A binder at this site has to satisfy two kinds of chemistry at once. The target, a Transposase Tnp1/En/Spm-like domain-containing protein from Brassicaceae, offers aromatic and aliphatic side chains right beside polar and charged ones. Covering the greasy groups is useful, but any polar group buried along with them needs a partner to replace the water it loses. Every structure and binding outcome here is computed rather than measured.

Target sequence: MSESTSTSSQHKSTPYQHVKEDKKCKLLDISGENRVVAEGRWSSNNPEQLVHFVPLGHNAVRVWVDVVKVNDTAVWKPTSAIEGMEDAIGTTIAWPEDKVVIF

Starting binder, a 92-residue minibinder: NMELEKLKRELRELFGNSPGSQKLFREIIKFIKIFGKQVVKQGVSEEERKDARRTLIRMFKKEQKGASSEKVQEVADVIDKLMDAAVEAVLQ

All mutations are in the binder, which initially meets the target through its second and third helices.

## Variant 1: E27Y/R49F

Now, when it comes to E27Y/R49F, predicted binding gets worse. In the starting design, E27 on helix 2 only grazes target S80, and R49 on helix 3 has no consistent partner. With aromatic rings replacing both charges, the binder cannot be placed reliably. The old contacts don't explain why, and the starting design stays.

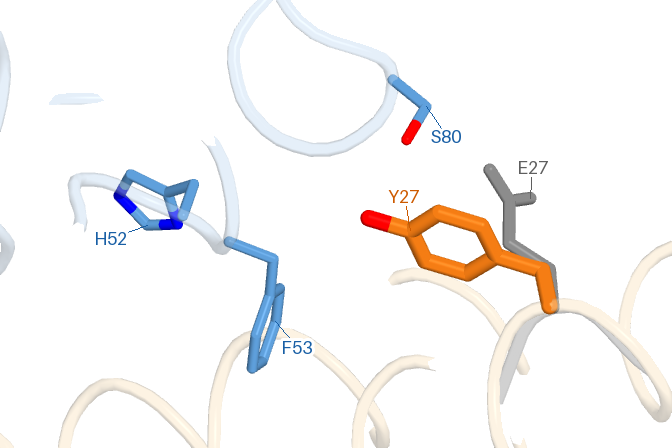
E27Y laid onto the earlier pose, with the old side chain in gray, the new one in orange, and target H52, F53 and S80 in blue. Dashes in these pictures mark polar contacts in a single prediction; the text counts only contacts that most of the models share.

## Variant 2: E47Y

Let's talk about E47Y. It leaves predicted binding about the same. E47, on helix 3, forms a salt bridge with target R41 and rests against target W64. Tyrosine keeps the W64 contact and gives up the bridge, while binder R58 moves its hydrogen bond from the backbone of target D87 to that of A81. The bridge appears dispensable, at least with a ring to compensate. The mutation is not kept.

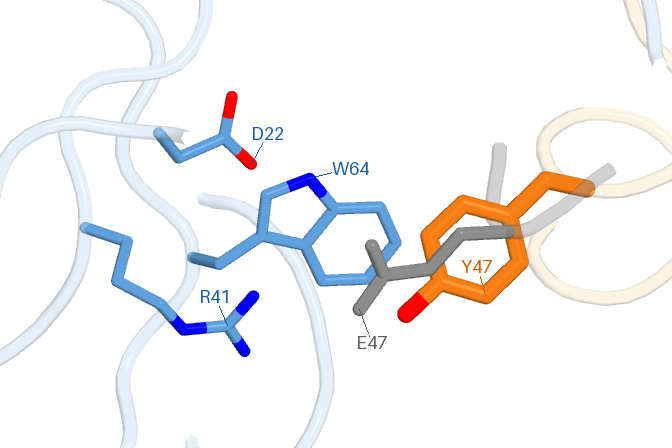
E47Y with target D22, R41 and W64.

## Variant 3: D51E

Summary for D51E: a predicted improvement. D51, on helix 3, touches target W64 and T91 and hydrogen-bonds to T91. Glutamate keeps all that and also fits against target H52 and T92, hydrogen-bonding to both side chains and to the T92 backbone. The charge is unchanged, so the likely gain is reach: an extra methylene delivers the carboxylate to donors that aspartate misses. Although binder Q38 loses touch with target L50, this becomes the best design so far.

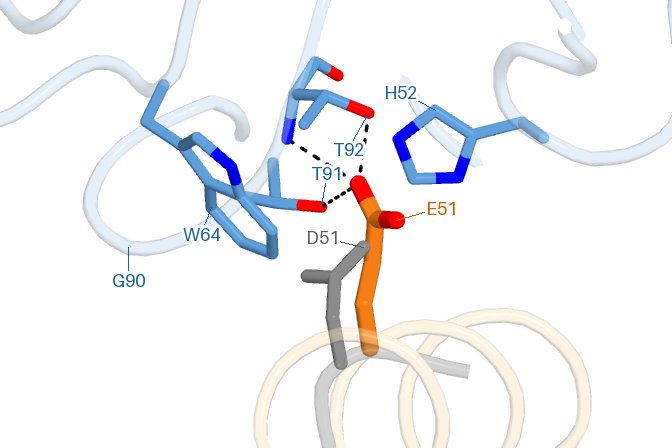
D51E with target H52, W64, T91 and T92.

## Variant 4: E48Q/E51L

With E48Q/E51L, predicted binding gets much worse. Binder E48, on helix 3, had a salt bridge to target R62 and contact with W64, and neutral glutamine cannot form that ion pair. Leucine at 51 has nothing with which to accept hydrogen bonds from target H52, T91 and T92. No dependable pose emerges, and either loss could be responsible. Both mutations are dropped.

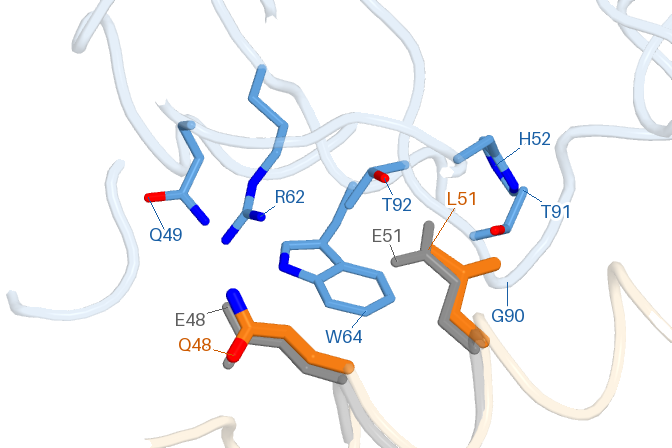
E48Q/E51L laid onto the earlier pose, with target H52, R62, W64, T91 and T92.

## Variant 5: E47K/R54Y

Next comes E47K/R54Y. It hurts predicted binding, and the binder's placement becomes uncertain. Lysine puts a positive charge where E47 paired with target R41, while tyrosine replaces the helix 3 arginine that hydrogen-bonded to the backbone of target G90. Guanidinium suits a backbone carbonyl well, and a rigid phenol may not reach it, but the two effects cannot be separated. Neither mutation is kept.

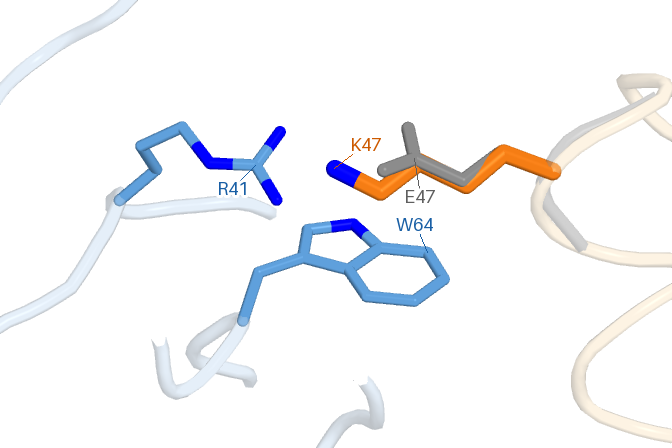
E47K laid onto the earlier pose, with target R41 and W64.

## Variant 6: E51P/T55N

Summary for E51P/T55N: a large predicted setback. Proline removes the E51 carboxylate and tends to disrupt a helix. One turn along, T55 had hydrogen-bonded to target H52 while nestling against H52 and F53, and asparagine lacks its methyl group. Disturbing both of these H52 partners plausibly explains why no convincing complex is found. The pair is discarded.

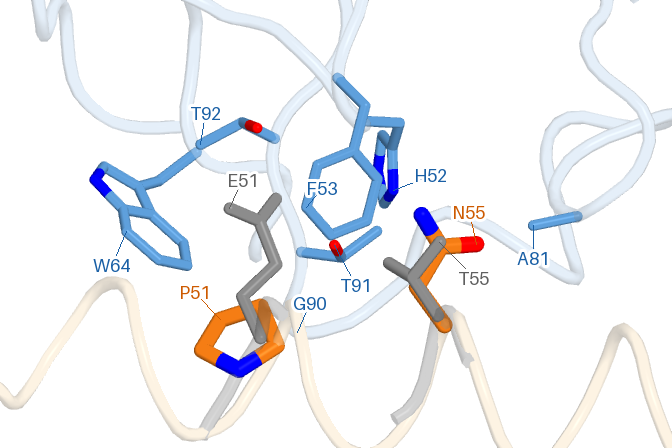
E51P/T55N laid onto the earlier pose, with target H52, F53, T91 and T92.

## Variant 7: N1S/Q42H

When it comes to N1S/Q42H, predicted binding gets better. Position 1, at the binder's tip, has no lasting target contact before or after. Q42, on helix 2, had none either, but histidine hydrogen-bonds to target E48 and lies against E48 and Q49. Binder I34 and Q38 also settle onto target L50. An imidazole offers both a donor and a flat face, so Q42H is the likelier contributor, though it is not tested alone. Both mutations carry forward.

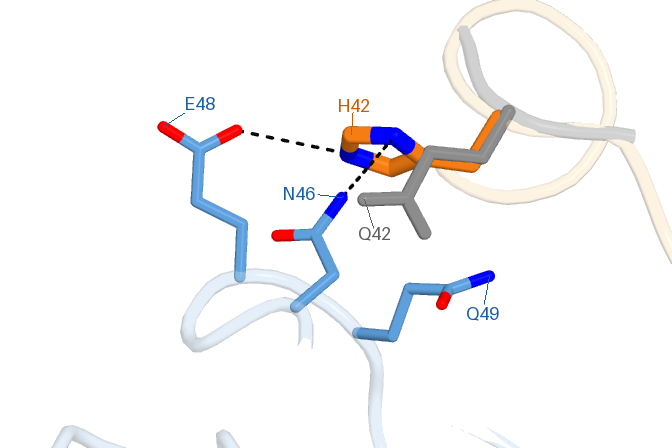
Q42H with target N46, E48 and Q49, the old binder laid onto the new pose.

## Variant 8: E47F/K62E

Let's take E47F/K62E. It badly hurts predicted binding, leaving no trustworthy pose. Phenylalanine gives up the bridge to target R41, although the similar tyrosine was tolerated earlier. That casts suspicion on K62E, in helix 3. The lysine was donating a hydrogen bond to the backbone of target S80, and in the starting design it paired with target E83. Glutamate can do neither and may repel E83. Both mutations are set aside.

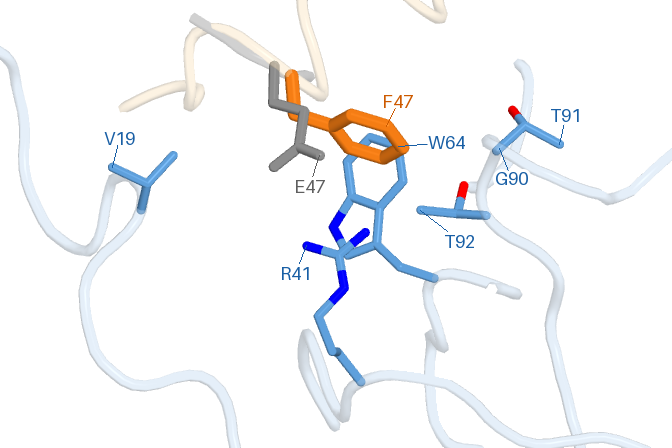
E47F laid onto the earlier pose, with target V19, R41 and W64.

## Variant 9: E47A/E51T

Summary for E47A/E51T: a major setback in predicted binding. Alanine strips away most of the side chain that met target R41 and W64. Threonine at 51 is polar, but probably too short to span target H52, T91 and T92 as glutamate does. The new contacts cannot be read with confidence, and the best design so far is unchanged.

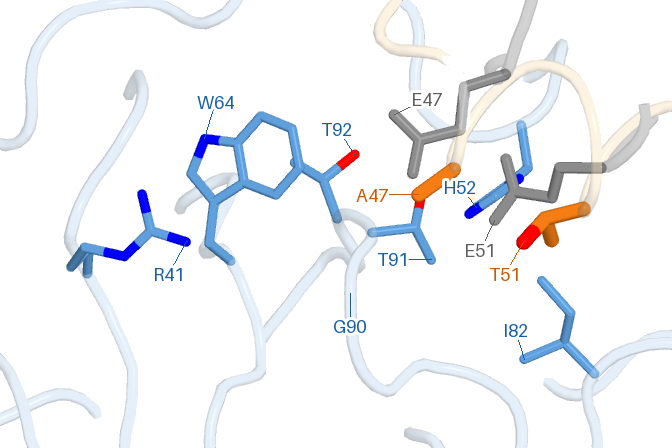
E47A/E51T with target R41, H52, W64, T91 and T92.

## Variant 10: F35Y/E51H

For F35Y/E51H, predicted binding falls sharply and the pose is unreliable. F35, on helix 2, only brushes target F53, and tyrosine adds a hydroxyl there. Histidine at 51 can hydrogen-bond, but its ring is unlikely to reproduce a carboxylate's bonds to target H52, T91 and T92. That looks like the larger disturbance, though this variant cannot prove it. Neither mutation stays.

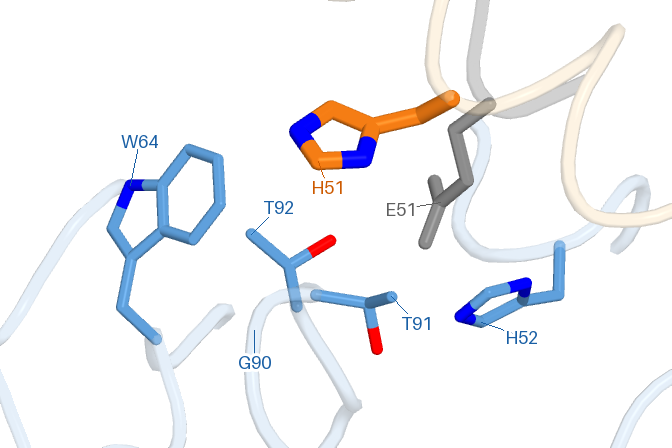
E51H with target H52, W64, T91 and T92.

## Variant 11: E48Y/E51I

Let's look at E48Y/E51I. It greatly weakens predicted binding. Tyrosine removes the charge that paired binder E48 with target R62, and isoleucine puts a branched hydrocarbon where E51 met target H52, T91 and T92. No credible pose results. As with E48Q/E51L, both acids go together, so their shares of the loss are unknown. The pair is rejected.

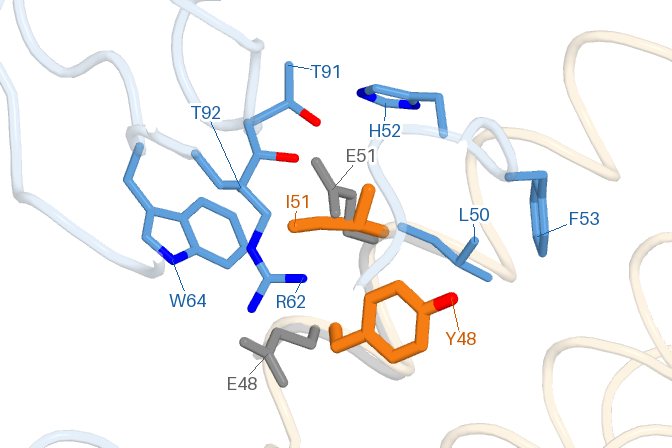
E48Y/E51I laid onto the earlier pose, with target H52, R62, W64, T91 and T92.

## Variant 12: E51R

Summary for E51R: a severe predicted setback, with no well-defined complex. Here position 51 changes alone, so the loss can be assigned to it. Arginine is longer than glutamate, oppositely charged, and a hydrogen-bond donor. The cleft formed by target H52, W64, T91 and T92 seems to need a compact acceptor, particularly for the T92 backbone. E51 stays.

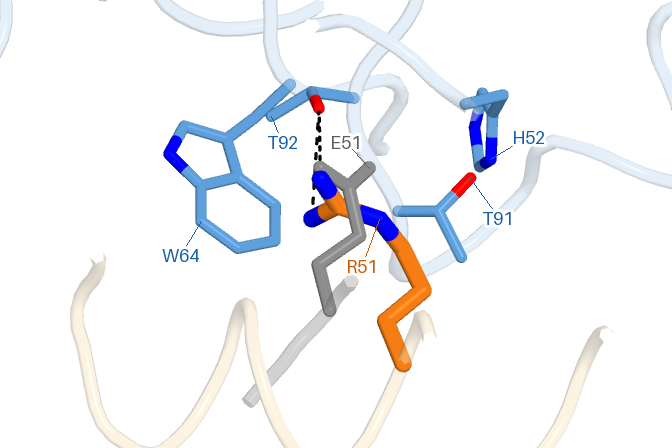
E51R with target H52, W64, T91 and T92.

## Variant 13: F31Y/V39W

Now, with F31Y/V39W, predicted binding gets far worse. Both positions are on helix 2. F31 leans on target F53, and tyrosine still does. V39 only skims target Y16, and the much larger tryptophan finds no stable partner. The binder shifts, and its K62 loses the hydrogen bond to the backbone of target S80. The added bulk or the new hydroxyl may be displacing it, but the contacts don't say which. Neither is retained.

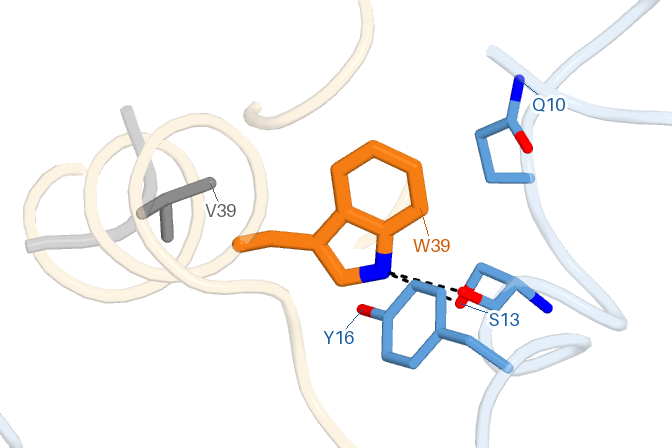
V39W with target Q10, S13 and Y16.

## Variant 14: S45T/E51R

Let's turn to S45T/E51R. It seriously hurts predicted binding. S45, in the loop between helices 2 and 3, makes only glancing contact with target H18. Arginine again replaces the glutamate bonded to target H52, T91 and T92, and again the placement is uncertain. E51R alone had a similar effect, so this says little about S45T. The variant is dropped.

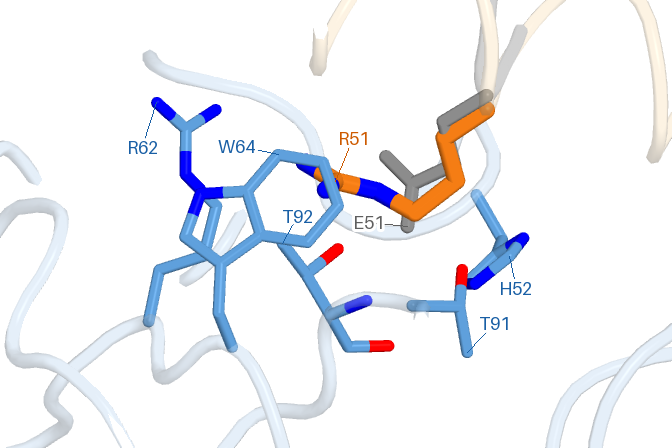
E51R laid onto the earlier pose, with target H52, R62, W64, T91 and T92.

## Variant 15: K37R/S45T

Summary for K37R/S45T: a gain in predicted binding. Position 37, on helix 2, has no regular target partner as either lysine or arginine. At 45, serine's faint contact with target H18 gives way to threonine resting on target V19. Its extra methyl suits a small hydrophobic neighbor and is the more visible explanation, although K37R may contribute. Both join the best design so far.

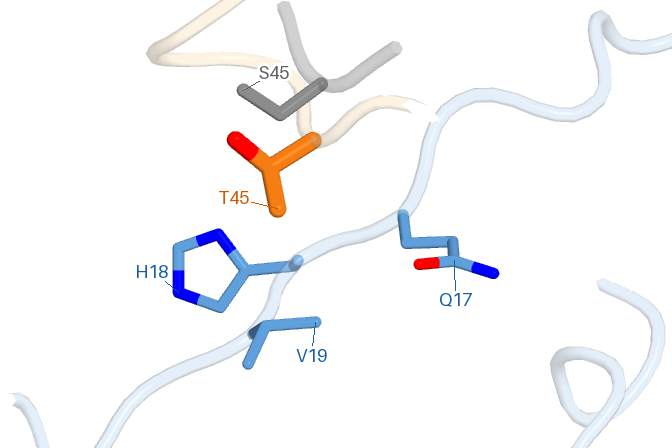
S45T with target Q17, H18 and V19.

## Variant 16: Q38H/E47R

As for Q38H/E47R, predicted binding gets better. Q38, on helix 2, touched target L50 and hydrogen-bonded to the backbone of target E48. Histidine keeps L50 and now lies against target Q49, hydrogen-bonding to it. R47 loses the bridge to target R41 but still covers W64, a ring that suits arginine's flat, cationic end. Binder R58 also gains a salt bridge with target D87.

There are costs: binder F35 leaves target Y16, binder H42 leaves Q49, and binder E46 loses a backbone hydrogen bond with target Q17. Neither mutation can take sole credit, and both are kept. The result also suggests that positive charge at 47 was not by itself the trouble with E47K/R54Y.

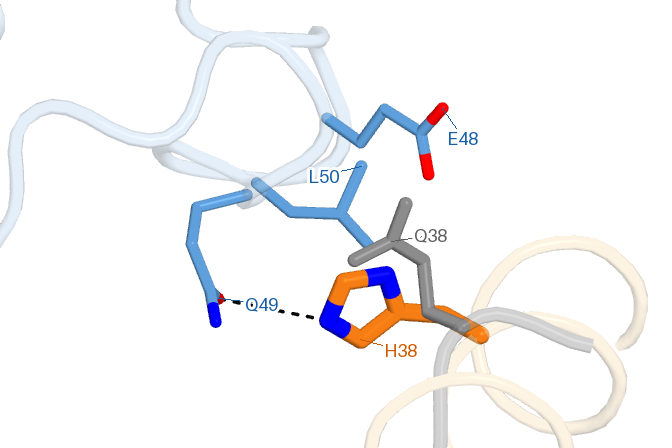
Q38H with target E48, Q49 and L50.

## Variant 17: H38Y

Let's talk about H38Y. It hurts predicted binding. Like histidine, tyrosine hydrogen-bonds to target Q49 and sits against Q49 and L50, so the contacts don't explain the difference. The smaller ring may simply fit better. H38 stays.

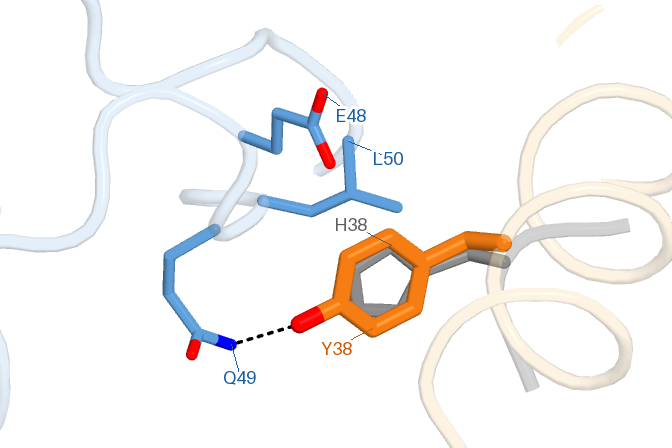
H38Y with target E48, Q49 and L50.

## What this target wants from a binder

The best design overall is variant 16, which carries N1S/K37R/Q38H/Q42H/S45T/E47R/D51E. Its interface is confidently modelled, and its predicted binding is far better than the starting design's.

Final sequence: SMELEKLKRELRELFGNSPGSQKLFREIIKFIKIFGRHVVKHGVTERERKEARRTLIRMFKKEQKGASSEKVQEVADVIDKLMDAAVEAVLQ

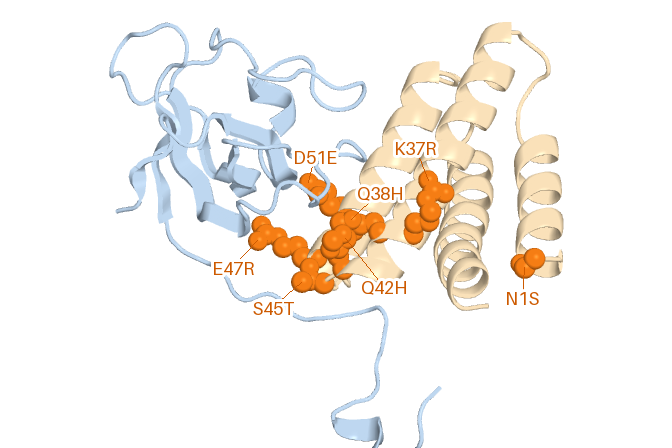
The whole final complex, with the target in pale blue, the binder in pale orange, and side chains that differ from the start as orange spheres.

Above all, the predictions favor glutamate at binder position 51, long enough to hydrogen-bond with target H52, T91 and T92 while lying against W64. Binder T55 adds a hydroxyl for H52. Beside this polar center, binder F31, A52, T55 and L56 supply nonpolar surface for target F53, and binder I34 covers target L50.

Around the edge, the favored design has histidines at 38 and 42 for target Q49 and E48, and small branched residues in the loop, V44 and T45, for target Y16 and V19. It also matches charges: binder E48 with target R62, and binder K41, R58 and K62 with target E48, D87 and E83 respectively, though none of these pairs is tested alone. Position 47 is more permissive, with glutamate, tyrosine and arginine all able to cover target W64.

The clearest things to avoid are arginine at 51 and tyrosine in place of H38, and every other variant that removes E51 also fares much worse in the predictions. Removing the acid at 48, reversing the charge at 62, replacing R54 and adding aromatic bulk at 39 deserve caution too, though each is seen only alongside another mutation.